# Antibody substitutions against a LysR family protein

The target was a regulatory helix-turn-helix LysR family protein from Stella.

Target sequence: MPSDEDAIRQQLRQRNLEAFRIVCETGSVTRAAERLKLSQPAVSQLIARIERSFGLRLFDRGLGRRLEATPAARALYLDVCRTLDAMARLEAAAVSLAKTRPAVKAGYGSDLSFYGD

Starting antibody Fv, numbered sequentially along each chain: VH: EVQLQESGPSLVKPSQTLSLTCSVTGDSITYGLWSWIRKFPGNKLEYMGYILANGWTYYHPSLKSRISITRDTSKNQYYLQLNSVTTEDTATYYCARGLLEYWGQGTSVTVSS VL: DIVLTQSPATLSVTPGDSVSLSCRASQSIYSYLHWYQQKSHESPRLLIKYASTLESGIPSRFSGSGSGTDFTLSINSVETEDFGMYFCQQFKTLPFTFGGGTKLEIK

Backbone model:
């Protein structure tokens, strides 16, 4: 069974960070759900997981149905934006490298003799 | 494709309020981070602040007594107000999106009697 | 505020030369630095993001390197369209700040 630390690290996924960013920007679980193509309860769970992972309250109820970012959420917003950009840049780099693999690598990559006979 | 276009007066008298509009097309200001930057004579750039769709703002500490950034999501526009201007506020003003990936064309503003 | 110091202030070259522009930060900004080009009467154009990532649509003769406090923009074989101003910008800490610029001009 993963430790509590491992579970916390696994909860800091791209989707949780995306939900956090959109709720910071809009004040709206509904708009985050629409943009992420998720239900409102699913977005609320993503937010709750990041709050538990950090040990921080990130949003308070504002006027009407809006959420307001706490000082902690405001302090983390740019870090989250830069983290999501880093994930996107990593994905783009991996795609580019896959396109530049030598054609022989397909034959070399079928080096299935490594695993079997 | 996101495009930003600044508009407003090119001449403002000292002590007046400078008011500029950023009109955004190709993207919605209901998401993201929307900034104002200015470039002084001599090519010095200064980050002035930003607004998020929910009205949350950041202002440069040297400006926060005089600056206001607002938005109208129904017009897809956001705004700069700079109060009590002096000749030192003469600059080209830019709006920009995100971590400054997209910039408007800029609008030149002179503060002069 | 994080101060970015660009050098040289002016760089005069002949098309075909290879050049390097320097940006130094007053404290570590990791790799949270962008490079921009700005020609007369135009908006800034993003060239390099996160110190070393070439922006889509930018010619491969442009490259960026460095981390921490010392950053370099390199142009391999300058073309006539490359003359203009070059700025670095940090986005680690608010307020975001810019370098003073390097003017790349024809010799």
């Amino acid at each position: 069974m993963p430790s509590d630390e491992d579970a916390i690290r696994q909860q800091l996924r791209q989707r949780n960070l995306e939900a956090f960013r959109i709720v910071c920007e809009t004040g709206s679980v509904t708009r985050a759900a629409e943009r992420l193509k998720l239900s409102q309860p699913a977005v609320s769970q993503l937010i709750a997981r990041i709050e538990r992972s950090f040990g921080l309250r990130l949003f308070d109820r504002g006027l009407g149905r809006r959420l307001e970012a706490t000082p902690a959420a405001r302090a983390l917003y740019l870090d989250v934006c830069r983290t999501l950009d880093a994930m996107a840049r990593l994905e783009a780099a991996a795609v580019s490298l896959a396109k530049t693999r030598p054609a022989v690598k397909a034959g070399y990559g079928s080096d299935l003799s490594f695993y079997g006979d | 494709e996101v495009q930003l276009q600044e508009s407003g007066p090119s001449l403002v008298k000292p002590s007046q309020t400078l008011s500029l509009t950023c009109s955004v097309t190709g993207d919605s200001i209901t998401y993201g981070l929307w900034s104002w930057i200015r470039k002084f004579p001599g090519n010095k750039l200064e980050y002035m602040g930003y607004i998020l769709a929910n009205g949350w703002t950041y202002y440069h500490p040297s400006l926060k007594s005089r600056i206001s950034i607002t938005r109208d999501t129904s017009k897809n526009q956001y705004y700069l107000q700079l109060n009590s201007v002096t000749t030192e506020d003469t600059a080209t003003y830019y709006c920009a999106r995100g971590l400054l990936e997209y910039w408007g064309q800029g609008t030149s503003v002179t503060v002069s009697s | 505020d994080i101060v970015l110091t660009q050098s040289p202030a002016t760089l005069s070259v002949t098309p075909g030369d290879s050049v390097s522009l320097s940006c130094r930060a007053s404290q570590s900004i990791y790799s949270y630095l962008h490079w921009y080009q700005q020609k007369s009467h135009e908006s800034p154009r993003l060239l390099i993001k996160y110190a070393s990532t070439l922006e889509s649509g930018i010619p491969s003769r442009f490259s960026g390197s460095g981390s921490g406090t010392d950053f370099t923009l390199s142009i391999n074989s300058v073309e006539t369209e490359d003359f203009g101003m070059y700025f670095c910008q940090q986005f680690k800490t608010l307020p975001f700040t810019f370098g003073g610029g390097t003017k790349l001009e024809i010799k």

Every structure and effect reported here was computed, not measured.

## Design 1: VH leucine 52 to glutamine, VL tyrosine 50 to arginine

Together, these substitutions seemed to diminish predicted affinity sharply, and the starting design remained the baseline. VH Leu52 in CDR-H2 had rested against target Glu25 and Tyr77. VL Tyr50 in CDR-L2 had hydrogen-bonded to target Asp85 and lain against Arg89. The new complex could not be modelled reliably, leaving the cause unresolved.

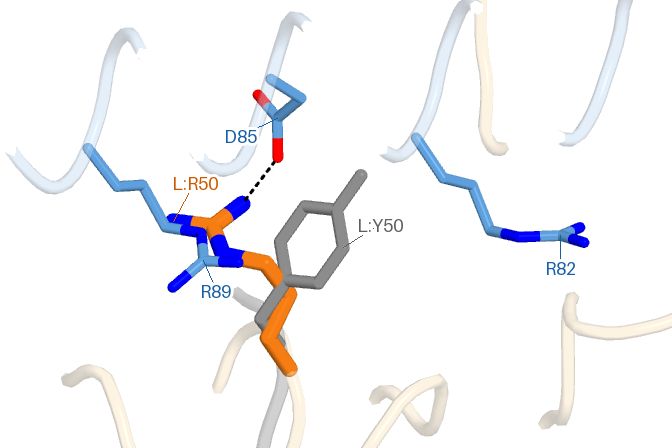
VL tyrosine 50 to arginine near target Arg82, Asp85 and Arg89, with the old side chain gray, the new one orange and target residues blue. The close-ups each come from a single predicted structure, whose polar contacts are dashed; the description keeps to bonds found in a majority of the models.

## Design 2: VH glycine 32 to arginine, VL threonine 53 to tyrosine

With this pair applied, binding was expected to strengthen, and the design became the baseline. VH Arg32 in CDR-H1 kept glycine's backbone hydrogen bond to target Glu25, despite bringing positive charge near Arg35. VL Tyr53 in CDR-L2 met target Arg89, as threonine had. A ring offers arginine a broader surface, which may have helped, but neither substitution was tested alone.

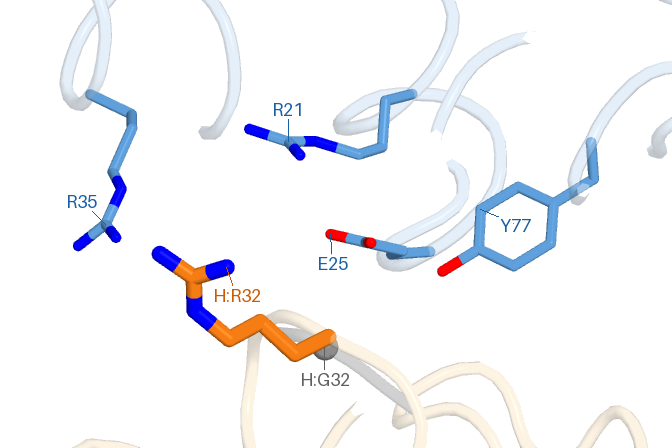
VH glycine 32 to arginine, with target Arg21, Glu25, Arg35 and Tyr77.

## Design 3: VH threonine 30 to tryptophan

Our model estimated that VH threonine 30 to tryptophan boosted binding, and it joined the baseline. In CDR-H1, threonine had packed against target Arg31, whereas tryptophan reached both Arg31 and Thr26. The large indole ring probably helped by covering more of the target's surface.

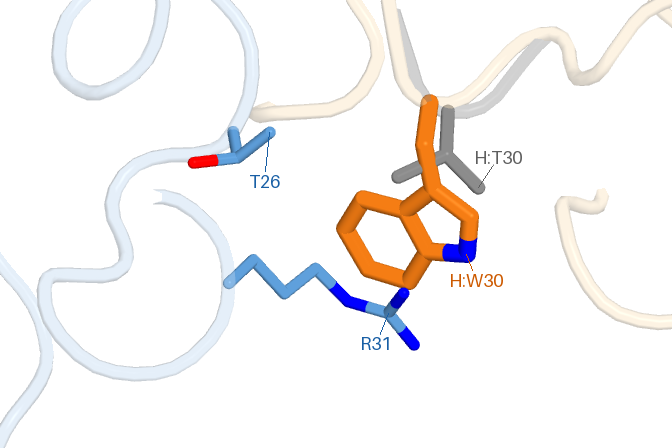
VH threonine 30 to tryptophan, with target Thr26 and Arg31.

## Design 4: VH leucine 52 to asparagine, VL tyrosine 53 to tryptophan

The short version for this pair was likely no change in binding, so the baseline stood. VH Asn52 stayed against target Glu25 but lost Tyr77. VL Trp53 spread beyond target Arg89 onto Asp85 and Ala86, while VL Tyr50 lost its contact with Arg89. Gains and losses may have cancelled, or each may have mattered little.

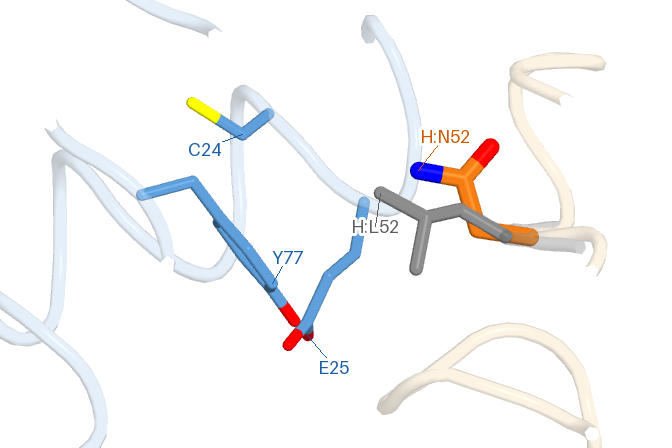
VH leucine 52 to asparagine, with target Cys24, Glu25 and Tyr77.

## Design 5: VH asparagine 54 to aspartate, VH leucine 99 to tyrosine

Both substitutions were made, and the predicted outcome was a steep decline in binding. Neither was kept. In CDR-H2, VH Asp54 gained a salt bridge to target Arg74 but lost hydrogen bonds to Cys24 and Arg66. VH Thr57 also lost its bond to Arg74. In CDR-H3, VH Leu99 had only grazed the target, whereas tyrosine packed against Leu78, Cys81 and Arg82 and hydrogen-bonded to their helix's backbone.

Aspartate's charge beside target Glu25, or the cost of burying tyrosine's hydroxyl, may have outweighed the new bonds.

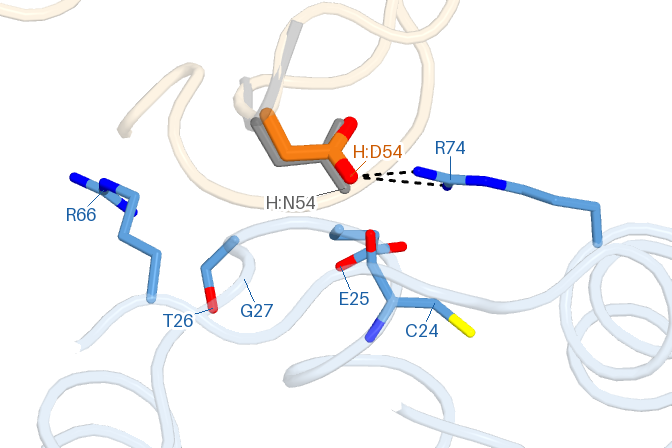
VH asparagine 54 to aspartate, with target Cys24, Glu25, Thr26, Gly27, Arg66 and Arg74.

## Design 6: VH leucine 33 to tryptophan

VH leucine 33 to tryptophan seemed to lower predicted affinity and was dropped. This CDR-H1 residue went from brushing target Tyr77 and Leu78 to packing against them, and VH Asp27 gained a salt bridge to Arg35. However, VH Ala53 lost its backbone bond to target Glu25, and VL Leu94 left Leu78. The bulky ring probably nudged neighboring loops out of place.

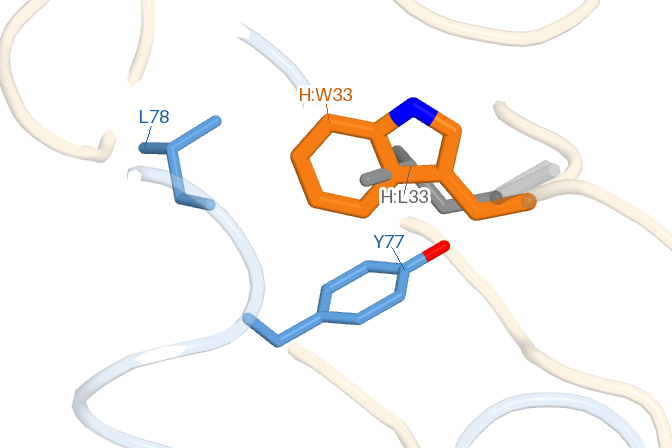
VH leucine 33 to tryptophan, with target Tyr77 and Leu78.

## Design 7: VH tryptophan 30 to aspartate, VH arginine 32 to leucine

With these substitutions applied, binding was expected to weaken greatly, and the baseline was retained. VH Trp30 had covered target Thr26 and Arg31, while VH Arg32 had bonded to Glu25 through its backbone and sat near Arg21. No trustworthy arrangement emerged for the new complex. Removing the ring that helped in design 3 plausibly contributed.

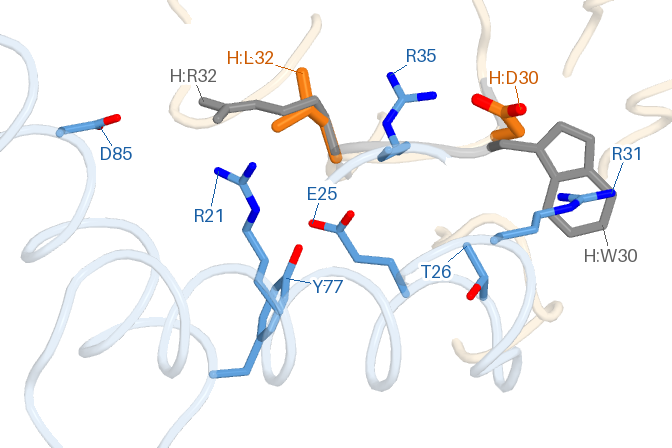
VH tryptophan 30 to aspartate and arginine 32 to leucine, with target residues including Glu25, Thr26 and Arg31.

## Design 8: VH arginine 32 to isoleucine, VL phenylalanine 91 to tyrosine

Our model estimated that this pair diminished binding, so it was set aside. VH Ile32 kept the backbone bond to target Glu25 and removed the like charge near Arg21. VL Tyr91 in CDR-L3 preserved phenylalanine's packing and backbone bond with target Arg82.

Elsewhere, VH Ala53 lost its bond to target Glu25 and VL Tyr50 left Asp85, although VH Asp27 and Leu99 gained contacts. This rearrangement may explain the decline, but could not be assigned to either substitution.

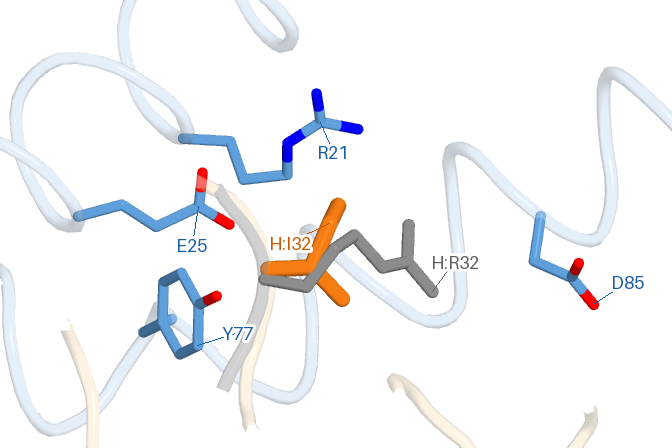
VH arginine 32 to isoleucine, with target Arg21, Glu25, Tyr77 and Asp85.

## Design 9: VH tryptophan 30 to threonine, VH tyrosine 31 to serine

The verdict on these two was likely much worse binding, and neither was carried forward. VH Thr30 hydrogen-bonded to target Arg35 but gave up the packing on Thr26 and Arg31. VH Tyr31 had lain across target Ile22, Thr26 and Arg35, whereas serine only skimmed Glu25 and Arg35. VH Ala53 and Thr57 also lost backbone bonds. Small polar side chains apparently could not replace the two CDR-H1 rings.

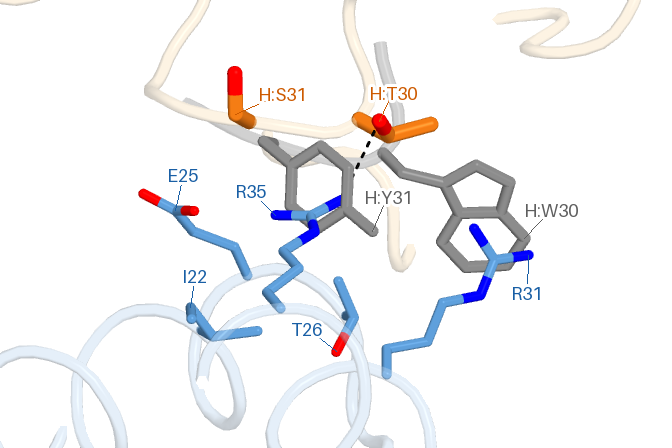
VH tryptophan 30 to threonine and tyrosine 31 to serine, with target Ile22, Glu25, Thr26, Arg31 and Arg35.

## Design 10: VH asparagine 54 to serine, VH leucine 99 to phenylalanine

Both substitutions were made, and the predicted outcome was an improvement in binding. This became the baseline. VH Ser54 kept asparagine's hydrogen bonds to target Cys24, Glu25 and Arg66, though it no longer packed against Glu25. VH Phe99 settled onto target Leu78, Cys81 and Arg82.

The pair resembled design 5 without the added charge or ring hydroxyl. Better hydrophobic packing was a plausible source of the gain, though serine may have contributed.

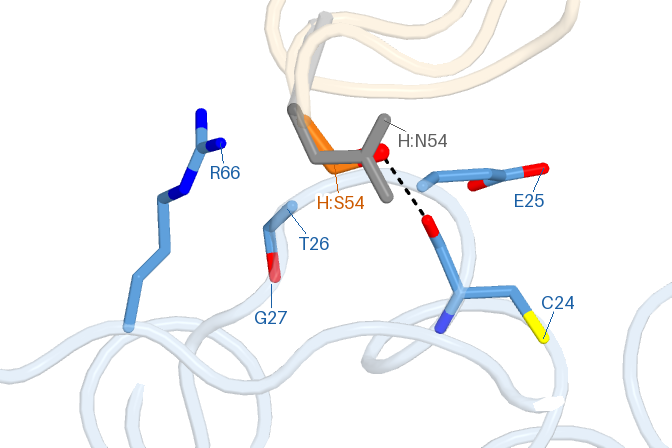
VH asparagine 54 to serine, with target Cys24, Glu25, Thr26, Gly27 and Arg66.

## Design 11: VH serine 54 to glycine

VH serine 54 to glycine seemed to leave predicted affinity intact, and serine stayed in the baseline. Glycine lost the hydrogen bond to target Cys24 and the packing on Thr26, but kept its backbone bonds to Glu25 and Arg66. The main chain therefore appeared to do most of the work here.

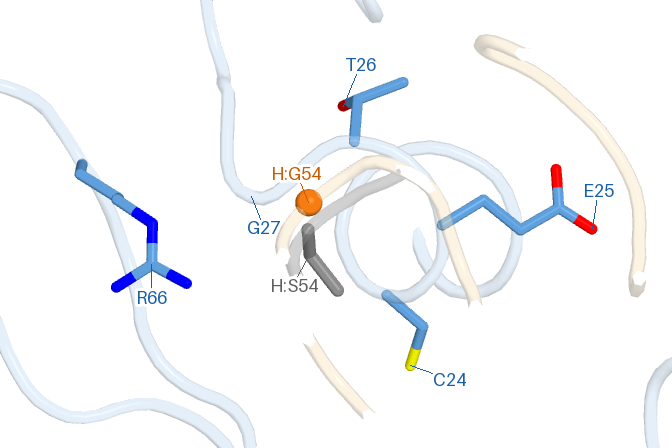
VH serine 54 to glycine, with target Cys24, Glu25, Thr26, Gly27 and Arg66.

## Design 12: VH tryptophan 30 to histidine

With VH tryptophan 30 to histidine applied, binding was expected to stay about the same, and tryptophan was retained. Histidine lost target Thr26 but still packed against Arg31 and added a hydrogen bond to it. That bond may have compensated for the smaller ring.

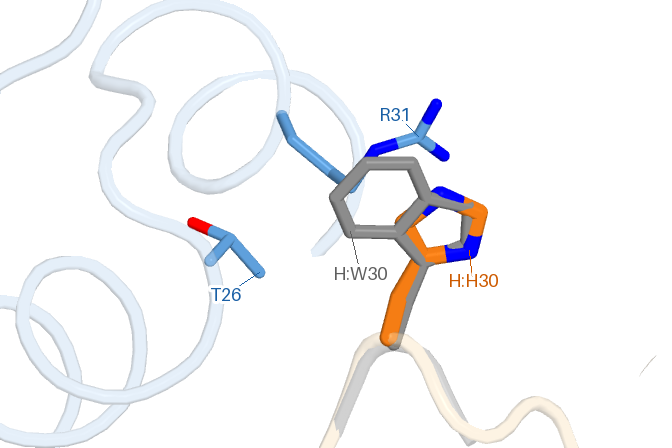
VH tryptophan 30 to histidine, with target Thr26 and Arg31.

## Design 13: VL tyrosine 32 to glutamate, VL phenylalanine 96 to tryptophan

Our model estimated that this pair did not appreciably change binding, so the baseline held. VL Glu32 in CDR-L1 kept tyrosine's contact with target Arg82 and added a salt bridge. VL Trp96 in CDR-L3 met target Leu78, as phenylalanine had. Charged groups shed water to pair up, which may explain why the bridge brought no evident gain.

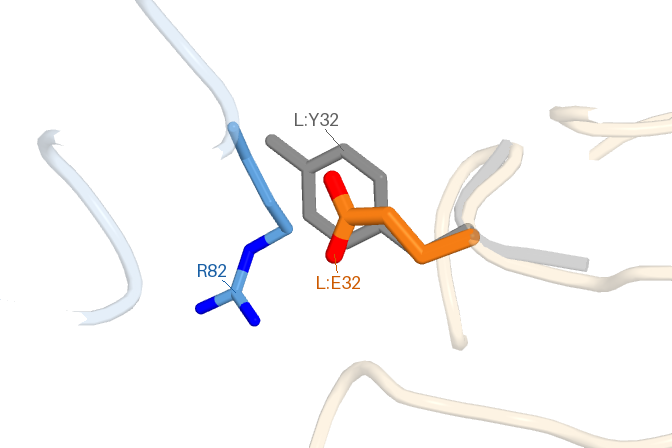
VL tyrosine 32 to glutamate, with target Arg82.

## Design 14: VL tyrosine 50 to valine, VL lysine 92 to serine

In brief, this pair likely left binding unchanged, and it was not adopted. VL Val50 still touched target Arg89 but lost both the packing and the hydrogen bond with Asp85. VL position 92, in CDR-L3, barely reached target Arg82 as either residue. The Asp85 bond thus appeared dispensable in this setting.

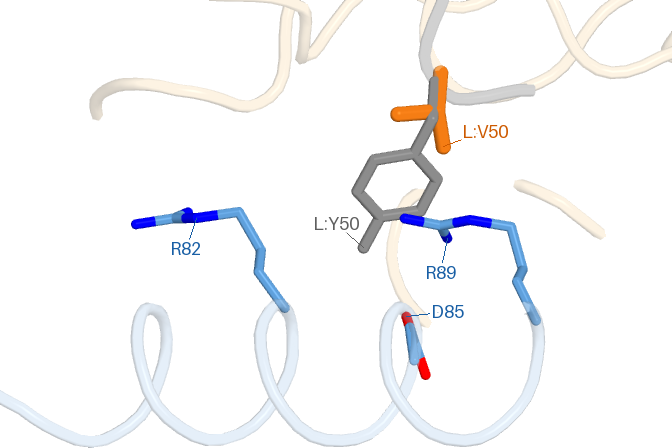
VL tyrosine 50 to valine, with target Arg82, Asp85 and Arg89.

## Design 15: VH serine 54 to lysine, VH glutamate 101 to asparagine

Both substitutions were made, and the predicted outcome was a decline in binding, leaving the baseline in place. VH Lys54 formed a salt bridge with target Glu68, but lost the bonds to Cys24 and Arg66 and put positive charge beside Arg66. VH Asn101 in CDR-H3 removed a like charge near target Asp85 and made no lasting contact. Disruption around Arg66 was a plausible cause, though it was not isolated.

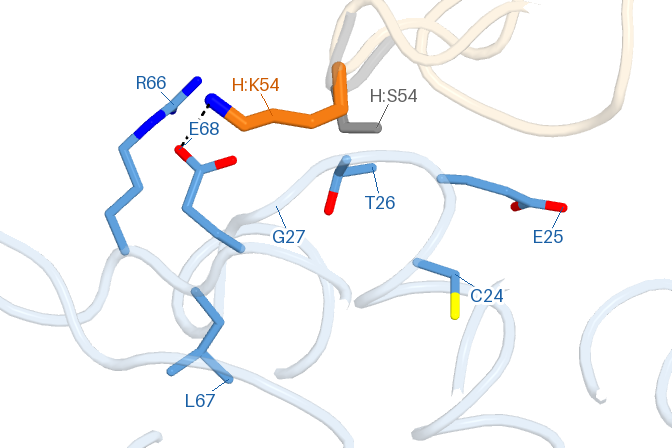
VH serine 54 to lysine, with target residues including Cys24, Glu25, Arg66 and Glu68.

## Design 16: VH phenylalanine 99 to alanine

VH phenylalanine 99 to alanine seemed to diminish predicted affinity, and phenylalanine was kept. Alanine lost the packing on target Leu78, Cys81 and Arg82, and the antibody shifted. VH Trp56 left target Ala69 and VL Phe91 stopped packing on Arg82, although VL Lys92 gained a backbone bond to Arg82. The ring probably helped seat both chains.

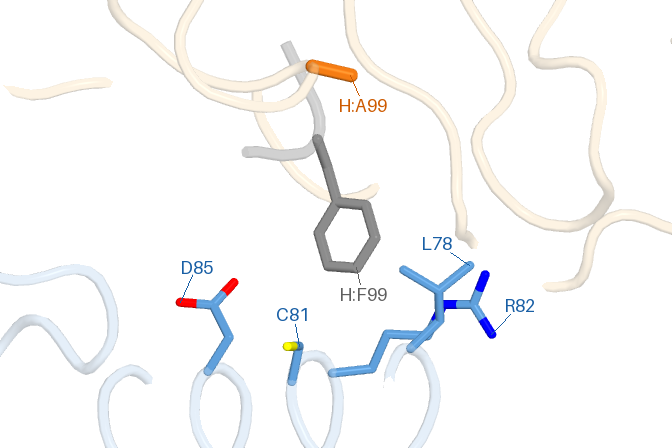
VH phenylalanine 99 to alanine, with target Leu78, Cys81, Arg82 and Asp85.

## The final design and the target's preferences

Design 10 was the best overall, with a confidently modelled interface and far better predicted binding than the start. It carried VH Trp30, Arg32, Ser54 and Phe99, plus VL Tyr53.

Final sequence: VH: EVQLQESGPSLVKPSQTLSLTCSVTGDSIWYRLWSWIRKFPGNKLEYMGYILASGWTYYHPSLKSRISITRDTSKNQYYLQLNSVTTEDTATYYCARGFLEYWGQGTSVTVSS VL: DIVLTQSPATLSVTPGDSVSLSCRASQSIYSYLHWYQQKSHESPRLLIKYASYLESGIPSRFSGSGSGTDFTLSINSVETEDFGMYFCQQFKTLPFTFGGGTKLEIK

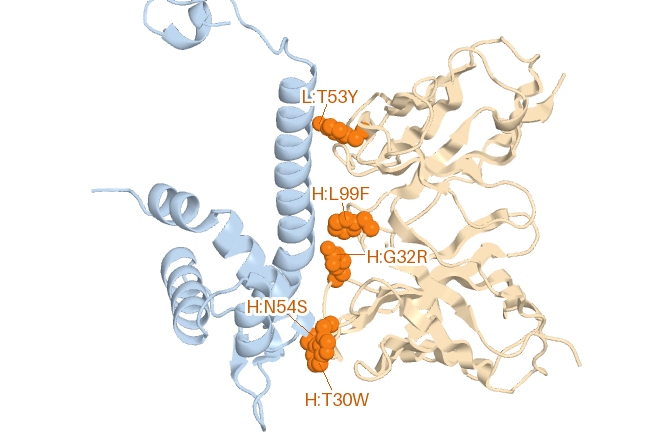
The final complex, with the target pale blue, the binder pale orange and side chains that differ from the start as orange spheres.

The predictions favored aromatic cover on two target patches. Around Ile22, Thr26, Arg31 and Arg35, this came from tryptophan or histidine at VH 30 alongside VH Tyr31. On Leu78, Cys81 and Arg82, it came from VH Phe99, supported by VL Phe91, Leu94 and Phe96. VH Trp56 and VL Tyr53 added rings against target Arg74 and Arg89, although their separate contributions were not established.

Target Glu25 held backbone bonds from VH 32, 53 and 54, and every design that lost the VH Ala53 bond fared worse. VH 54 suited a small, uncharged residue, while VL 32 and 50 appeared more tolerant.

The predictions argued against tryptophan at VH 33, alanine at VH 99 and stripping the rings from CDR-H1. Charge at VH 54 also looked unfavorable, though it was tested only alongside other substitutions. No design that gained a salt bridge improved on its baseline.